# Reading an antibody interface with Endonuclease III

The target is Endonuclease III from a Candidatus Bathyarchaeota archaeon, possibly a single domain of it: MIPIDRHINRIAHRTGIVEGNAGYDEVRRRLEEAADEDQYLDIHLALIQFGREICRARNPRCSECFLRDLCPTFQERQEKNAANEIGAAAGI

The starting binder is an antibody Fv: VH: QVQLVESGGGVVQPGRSLRLSCAASGFDVSYNSIHWVRQAPGKGLEWVAVIGWLIVFSSYIESVKGRFTISRDNSKNTLYLQMNSLRVEDTAVYYCALRRYLGDPSSYNWGQGTLVTVSS VL: DVVMTQSPLSLAVTLGQPASISCRSTQSLLDDYDDTYLNWFQQRPGQSPRRLIYKASNRDSGVPDRFSGSESGTDFTLKISRVEAEDVGLYYCMQDLQKPYTFGQGTKVEIK

Folding the sequences together gives this model.
Amino acid sequence: MIPIDRHINRIAHRTGIVEGNAGYDEVRRRLEEAADEDQYLDIHLALIQFGREICRARNPRCSECFLRDLCPTFQERQEKNAANEIGAAAGI
Amino acid sequence: QVQLVESGGGVVQPGRSLRLSCAASGFDVSYNSIHWVRQAPGKGLEWVAVIGWLIVFSSYIESVKGRFTISRDNSKNTLYLQMNSLRVEDTAVYYCALRRYLGDPSSYNWGQGTLVTVSS
Amino acid sequence: DVVMTQSPLSLAVTLGQPASISCRSTQSLLDDYDDTYLNWFQQRPGQSPRRLIYKASNRDSGVPDRFSGSESGTDFTLKISRVEAEDVGLYYCMQDLQKPYTFGQGTKVEIK
Repeated sequence: MIPIDRHINRIAHRTGIVEGNAGYDEVRRRLEEAADEDQYLDIHLALIQFGREICRARNPRCSECFLRDLCPTFQERQEKNAANEIGAAAGI
Repeated sequence: QVQLVESGGGVVQPGRSLRLSCAASGFDVSYNSIHWVRQAPGKGLEWVAVIGWLIVFSSYIESVKGRFTISRDNSKNTLYLQMNSLRVEDTAVYYCALRRYLGDPSSYNWGQGTLVTVSS
Repeated sequence: DVVMTQSPLSLAVTLGQPASISCRSTQSLLDDYDDTYLNWFQQRPGQSPRRLIYKASNRDSGVPDRFSGSESGTDFTLKISRVEAEDVGLYYCMQDLQKPYTFGQGTKVEIK
């Protein structure tokens, strides 16, 4: 089984692997469904490292994230930023 | 050494289907984002689609949504682009391109391309 | 969609002379952390594209230092300090901040 920590839980929620108030058991099931048992340790360690270095709790480094192309959290931020620019440009 | 090789291009009539393959070596397709980019003859580059890591989603440009589907076969380290209901404007060289895992700023490695011609 | 506009679309340069290609975006390409999502690609005749520059100004591995990128707001510039025969081809800017990712029209660089 793949152990789920706070880094992996954050990644799973940000990237849309799980939705809503999904718990650690649902995160584990989704990751285990996508991987072979002999990959579980590698996935666990890779996601912890990714959560420490890139998908950080604060100031994530999305420009270096290979998941950003399909990350709903990143996309929502860019849509919000674009809307704010349009509103500011439109002014009154 | 990272290598991507596209195949499956050919000449087809409008309305028909074609499946392109992107065979990868030197990296694992299951841990990377792979993009499809096309280039119509004498025209510029156009991003078409991406498939992400694991079972995460795919995304497409509007003109191909509902007609094109990316899939992967991890056992063959290969991606596929299934192209249905082909149109003349889909005529292009199709490239697969790798966005590498974290820490590699040279993340866009490209294959050699495969030509798809849609004409009657 | 974010529109990327290149200028010029064709450029004839004498060997050893500088070349400059401009690209303009209809929207900011910055994220919340001031990273810029602008790439420059080179496509030599008969070859696949190759990335030269990422984040507007960073050279990819193996790219000669005669290539440089710069930015000012939504205006971006690729410079070749001394054009060599191998620099002939098409050059594209590309934004990868917002889907759909979009390329400029391309600039054809030739030796005159």

The site mixes hydrophobic side chains (F66, L67, L70) with polar and charged ones (S63, E64, R68, D69). Binder residues are marked heavy or light, and unmarked residues belong to the target. Numbering runs sequentially along each chain.

All structures and binding effects here are computed and would need confirming by experiment. Each mutant is compared with its parent, the best design so far.

## 1. Light Y37E

Light Y37 hydrogen-bonds to the S63 backbone and rests against S63, R68 and F74. Is glutamate here expected to raise affinity?

No, a decrease is expected. The mutant cannot be placed reliably on the target, perhaps because glutamate lacks the ring's broad packing surface.

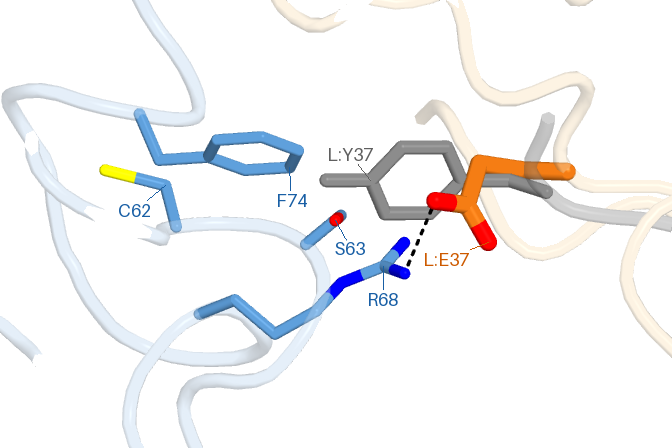
Light Y37E beside C62, S63, R68 and F74, with the old side chain gray, the new one orange and target residues blue. Here and below, any dashes link polar atoms that lie close in one sampled model; a bond that most other predictions lack is treated as absent in the text.

## 2. Heavy S33W

Heavy S33 hydrogen-bonds to the F66 backbone. If we introduce tryptophan, should the binder improve?

No, expect a steep decline. No dependable binding mode emerges, and the large ring probably does not fit so close to the target's backbone.

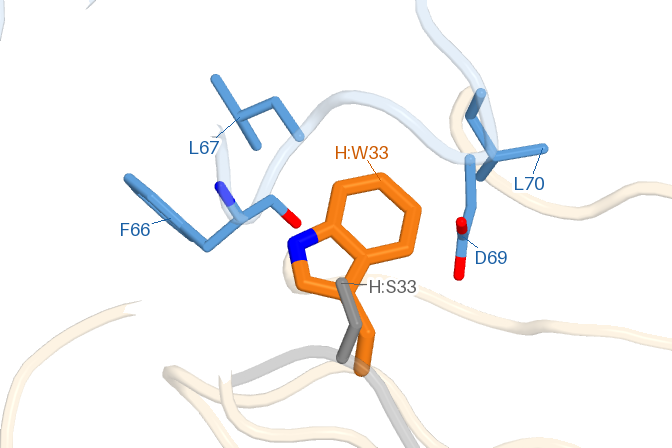
Heavy S33W with F66, L67, D69 and L70.

## 3. Heavy R99K and heavy Y101V

Heavy R99 forms a salt bridge with D69 near the like-charged R68, while heavy Y101 lies against F66. Where does this mutant land?

It is predicted to be on par, so the parent stays. Lysine keeps both charge interactions. Valine loses steady contact, but heavy R100 now meets E64 and heavy L102 meets F50, which may compensate.

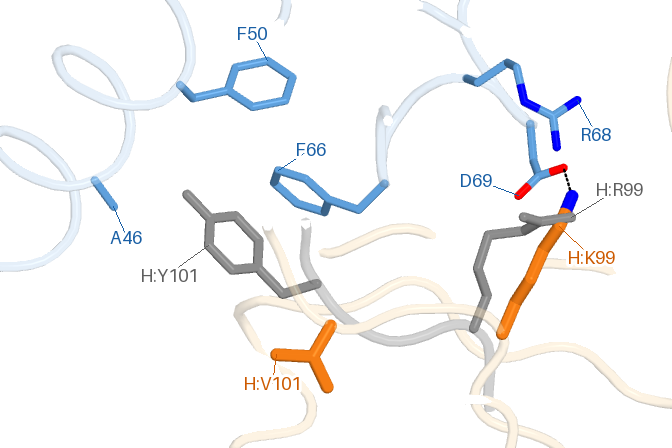
Heavy R99K and heavy Y101V with A46, F50, F66, R68 and D69.

## 4. Light D31T

Light D31 only grazes S63 and Q78. True or false: threonine would favor binding.

False; predicted binding is far worse, and the complex becomes uncertain. Such faint contacts do not explain the loss, though aspartate may help shape its loop.

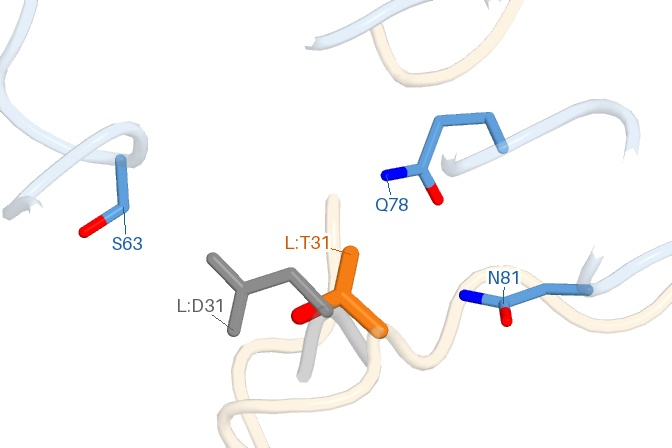
Light D31T near S63, Q78 and N81.

## 5. Heavy S33Y and heavy S59N

Heavy S33 bonds to the F66 backbone, and heavy S59 brushes L70. Is replacing both a gain, a loss or neutral?

It is a predicted loss, with no trustworthy structure. Crowding at heavy position 33 would fit the tryptophan result, but the two replacements cannot be separated.

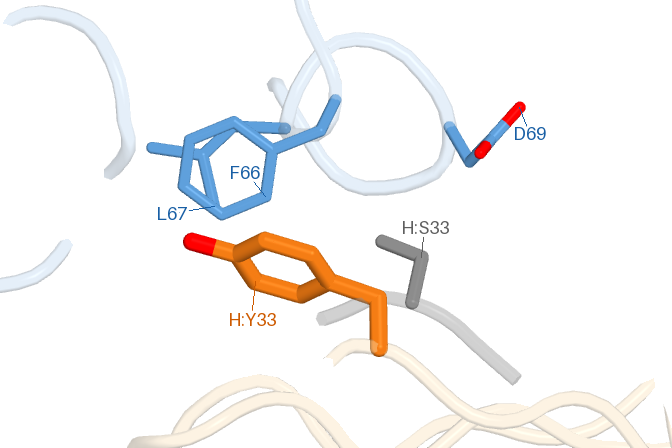
Heavy S33Y, laid onto the parent's pose, with F66, L67 and D69.

## 6. Heavy W53L and light D96Q

Heavy W53 sits against L47, F66 and L67, and light D96 forms a salt bridge with R68. Is this mutant a better binder than the parent?

No, it is modelled as much poorer, and its placement is unclear. A smaller hydrophobic surface, the missing charge or both could be responsible.

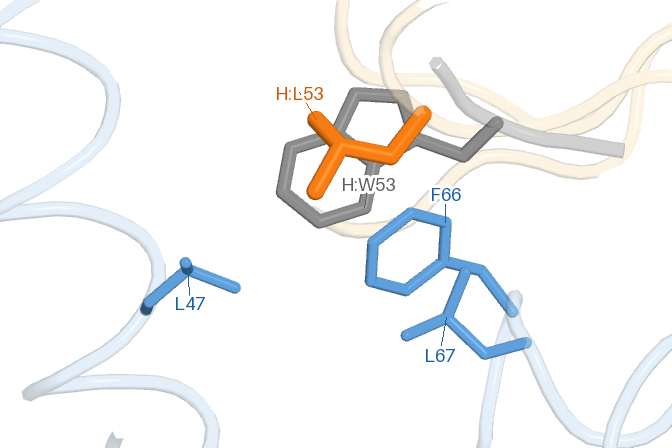
Heavy W53L with L47, F66 and L67.

## 7. Heavy R99H

Heavy R99 pairs with D69 but lies close to R68. Is histidine expected to increase affinity?

No change is expected, and the parent stays. Histidine only skims C65, F66, R68 and D69. Losing the attraction to D69 may be offset by easing the repulsion from R68.

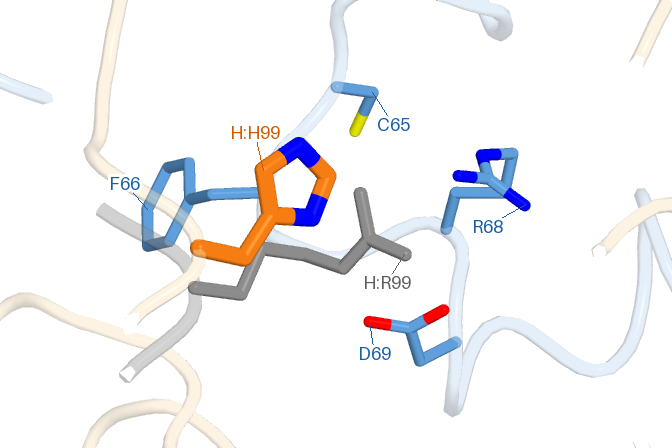
Heavy R99H among C65, F66, R68 and D69.

## 8. Heavy F57W and light D35Y

Heavy F57 leans on L70, while light D35 touches and hydrogen-bonds to S63. Should we expect larger rings at these positions to help?

No, expect a decline. The new contacts cannot be read with confidence. Either ring could crowd the interface, and tyrosine may give up the bond to S63.

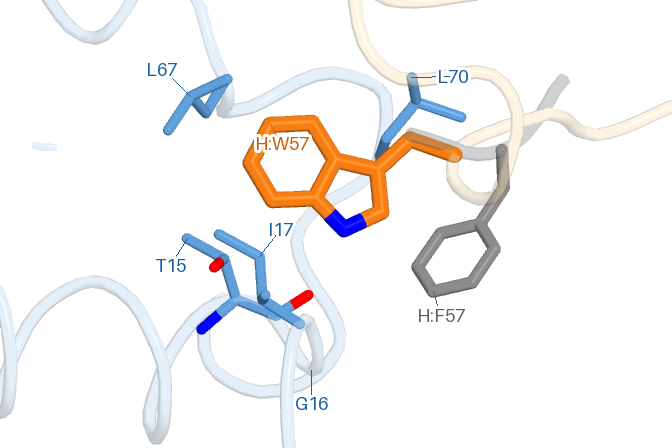
Heavy F57W with T15, G16, I17, L67 and L70.

## 9. Heavy I51L

Heavy I51 makes only glancing contact with L70. Where does leucine leave the binder?

Predicted binding is level with the parent, which is retained. Leucine grazes L70 too, so this conservative replacement probably changes little that the target can feel.

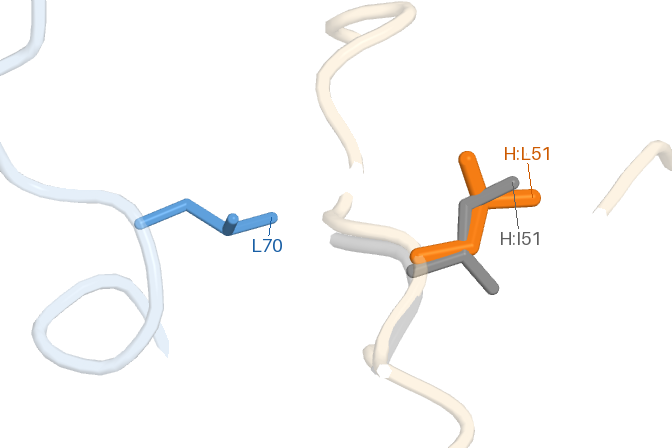
Heavy I51L near L70.

## 10. Heavy F57E and light Y37Q

Heavy F57 contacts L70, and light Y37 lies across S63, R68 and F74. True or false: trading both rings for polar side chains would favor binding.

False; the pair is predicted to disfavor it, leaving no clear binding mode. Losing light Y37 is a plausible cause given mutant 1, though heavy F57E may contribute.

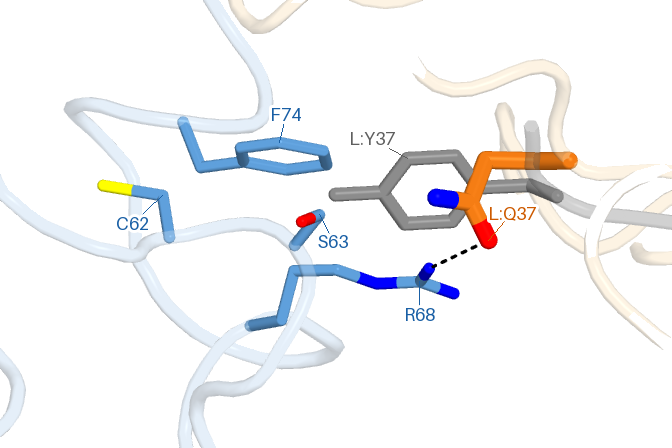
Light Y37Q with C62, S63, R68 and F74.

## 11. Heavy F57Y

Heavy F57 rests on L70. Is adding a hydroxyl to its ring a gain, a loss or neutral?

The computed effect is neutral, so the starting design remains the parent. Tyrosine keeps the L70 contact, and a new hydrogen bond from heavy S33 to D69 brings no evident benefit.

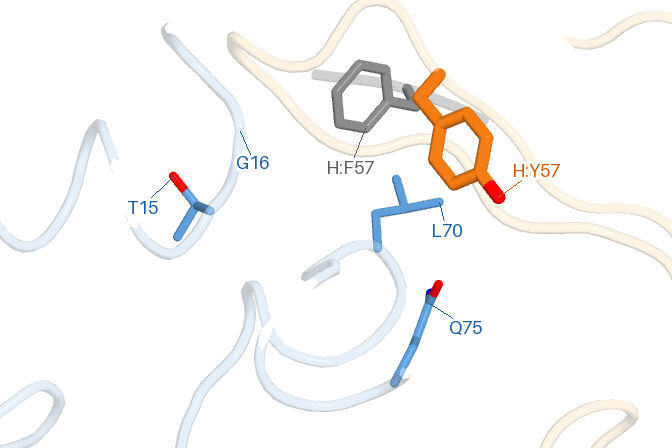
Heavy F57Y with T15, G16, L70 and Q75.

## 12. Heavy V56R and heavy F57D

Heavy V56 has no consistent target contact, while heavy F57 touches L70. Does a charged pair here make a better binder?

Yes, it is predicted to be better and becomes the parent. Aspartate still touches L70, and arginine has no fixed partner. Heavy L54 gains contact with I17 as heavy W53 loses F66. The loop may be resettling, but neither replacement can be credited alone.

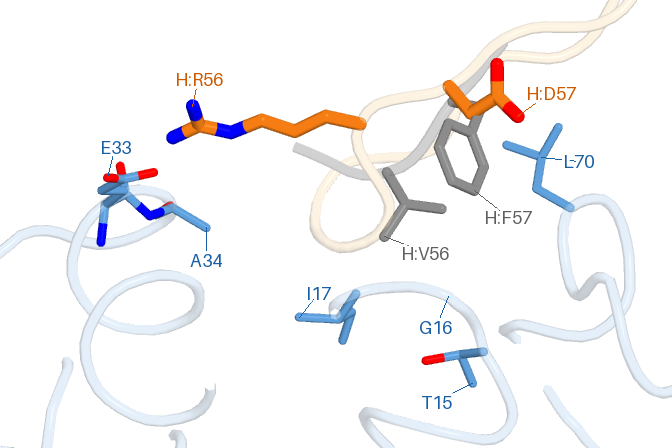
Heavy F57D and heavy V56R with T15, G16, I17, E33, A34 and L70.

## 13. Heavy R56E

The new heavy R56 holds no lasting contact. Is reversing its charge expected to raise affinity?

No, a large decrease is expected, with no reliable complex. Glutamate may be repelled by nearby E33, since charges can act without touching.

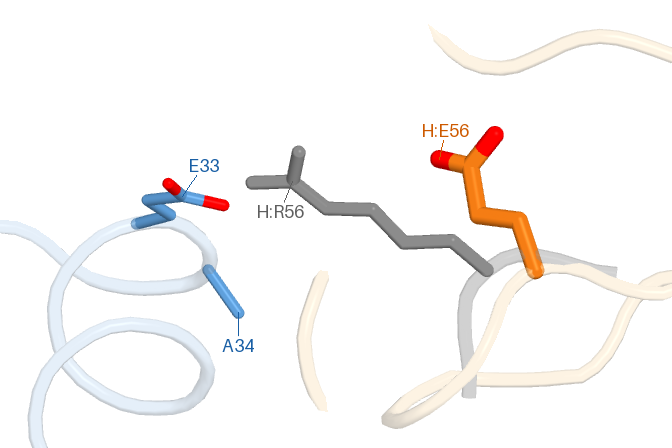
Heavy R56E, laid onto the parent's pose, near E33 and A34.

## 14. Heavy R56Y and heavy Y101R

Heavy R56 lacks a steady partner, and in this parent heavy Y101 lies against I54 and F66. Should these replacements improve the binder?

No, expect a decline. The new tyrosine finds no partner either, and the new arginine merely brushes F66. Lost packing, lost charge near E33 or both may explain it.

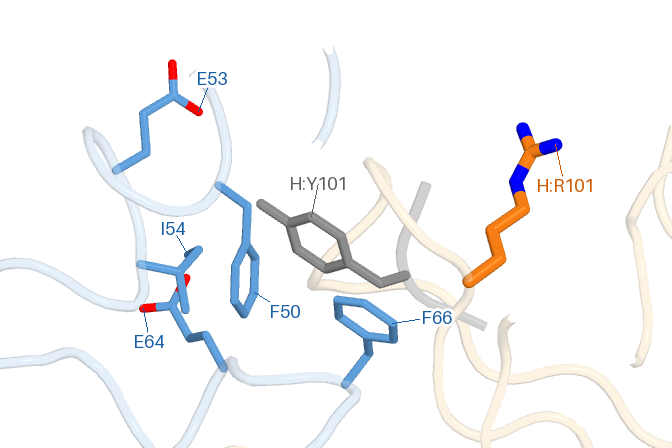
Heavy Y101R with F50, E53, I54, E64 and F66.

## 15. Heavy R99H and light Y37Q

Heavy R99 pairs with D69 beside R68, and light Y37 covers S63, R68 and F74. Where does this combination land?

It falls far below the parent in predicted binding, without a convincing structure. Histidine alone is neutral in the starting design, so suspicion falls on light Y37Q, though this mutant does not isolate it.

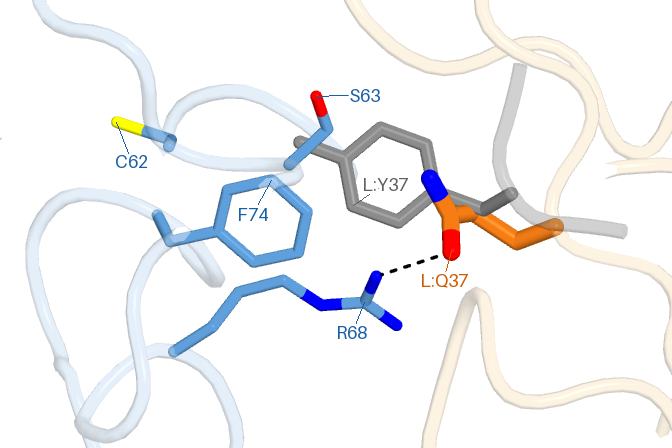
Light Y37Q beside C62, S63, R68 and F74.

## 16. Heavy D28T

Heavy D28 just reaches Q39. True or false: threonine would favor binding.

True, according to the prediction, and the replacement is carried forward. Threonine also only grazes Q39, while heavy N32 gains contact with F66. The benefit may be indirect, through loop shape or the removal of a negative charge.

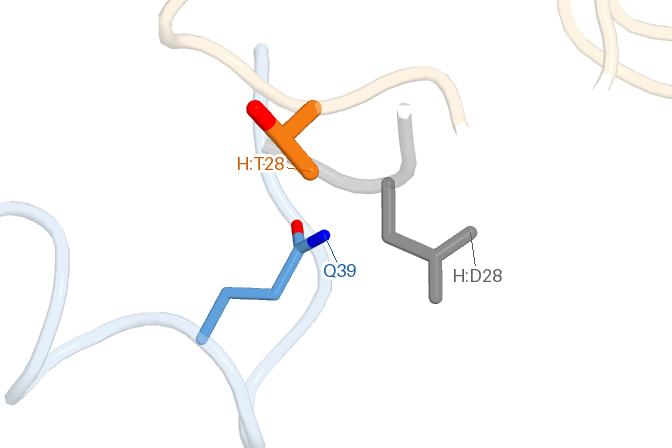
Heavy D28T near Q39, with the old binder laid onto the new pose.

## 17. Heavy W53G and light Y33D

By now heavy W53 has no stable target contact. Light Y33 lies against N59, P60 and R77, and hydrogen-bonds to R77. Is removing both rings a gain, a loss or neutral?

It is a predicted gain, giving a new parent. The glycine backbone hydrogen-bonds to R30, and aspartate forms a salt bridge with R77. Heavy S30, heavy L54 and heavy I55 gain contacts with A34, L31 and C71, respectively. Heavy N32 and heavy R99 lose F66, and heavy Y101 loses F50.

Glycine may let its loop settle closer while aspartate complements R77, but their separate contributions are unknown.

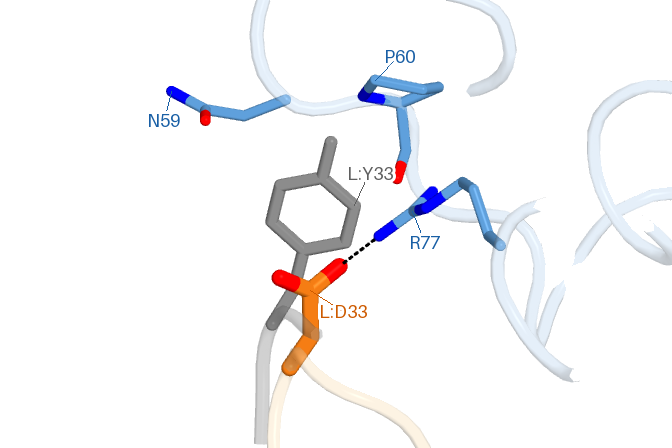
Light Y33D with N59, P60 and R77.

## 18. Light Y37Q

Light Y37 still bonds to the S63 backbone and rests on S63, R68 and F74. Does glutamine alone make a better binder?

No, it is predicted to be poorer. Glutamine hydrogen-bonds to R68 but loses the ring's contacts. Heavy R100 shifts its hydrogen bond from the backbone of E64 to that of S63, light D32 gains contacts with R77 and Q78, and light L30 loses its bond to N81. These adjustments apparently cannot make up for the tyrosine.

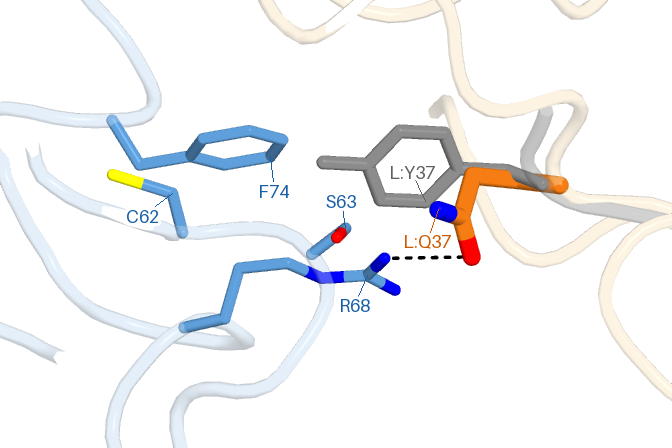
Light Y37Q among C62, S63, R68 and F74.

## What the predictions favor

The best design is mutant 17, predicted to bind far better than the start. It carries heavy D28T, heavy W53G, heavy V56R, heavy F57D and light Y33D.

Its sequence is: VH: QVQLVESGGGVVQPGRSLRLSCAASGFTVSYNSIHWVRQAPGKGLEWVAVIGGLIRDSSYIESVKGRFTISRDNSKNTLYLQMNSLRVEDTAVYYCALRRYLGDPSSYNWGQGTLVTVSS VL: DVVMTQSPLSLAVTLGQPASISCRSTQSLLDDDDDTYLNWFQQRPGQSPRRLIYKASNRDSGVPDRFSGSESGTDFTLKISRVEAEDVGLYYCMQDLQKPYTFGQGTKVEIK

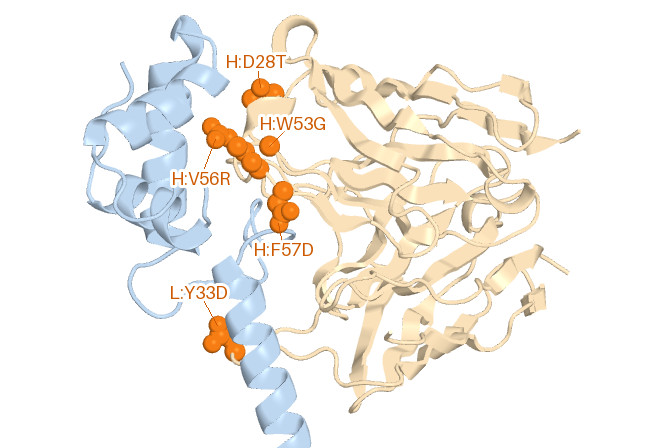
The final complex, with the target pale blue, the binder pale orange and side chains that differ from the start as orange spheres.

The predictions favor complementary charges around the site. In the final model, light D96 pairs with R68, light D32 and light D33 with R77, light K55 with E64, and heavy R56 with E33. Heavy R99 pairs with D69, although lysine or histidine does about as well in the starting design. Heavy H35 and light Y101 also hydrogen-bond to D69.

The target's hydrophobic surfaces are met by aliphatic side chains: heavy L54 on I17 and L31, heavy I55 on L67 and L70, and heavy L102 on L47, F50 and F66. Heavy positions 53 and 57 can do without rings, at least alongside their accompanying replacements.

The predictions also favor keeping tyrosine at light 37, a small serine at heavy 33 and aspartate at light 31, despite that residue's faint contacts. They argue against glutamate or glutamine at light 37, bulky rings at heavy 33 and a negative charge at heavy 56.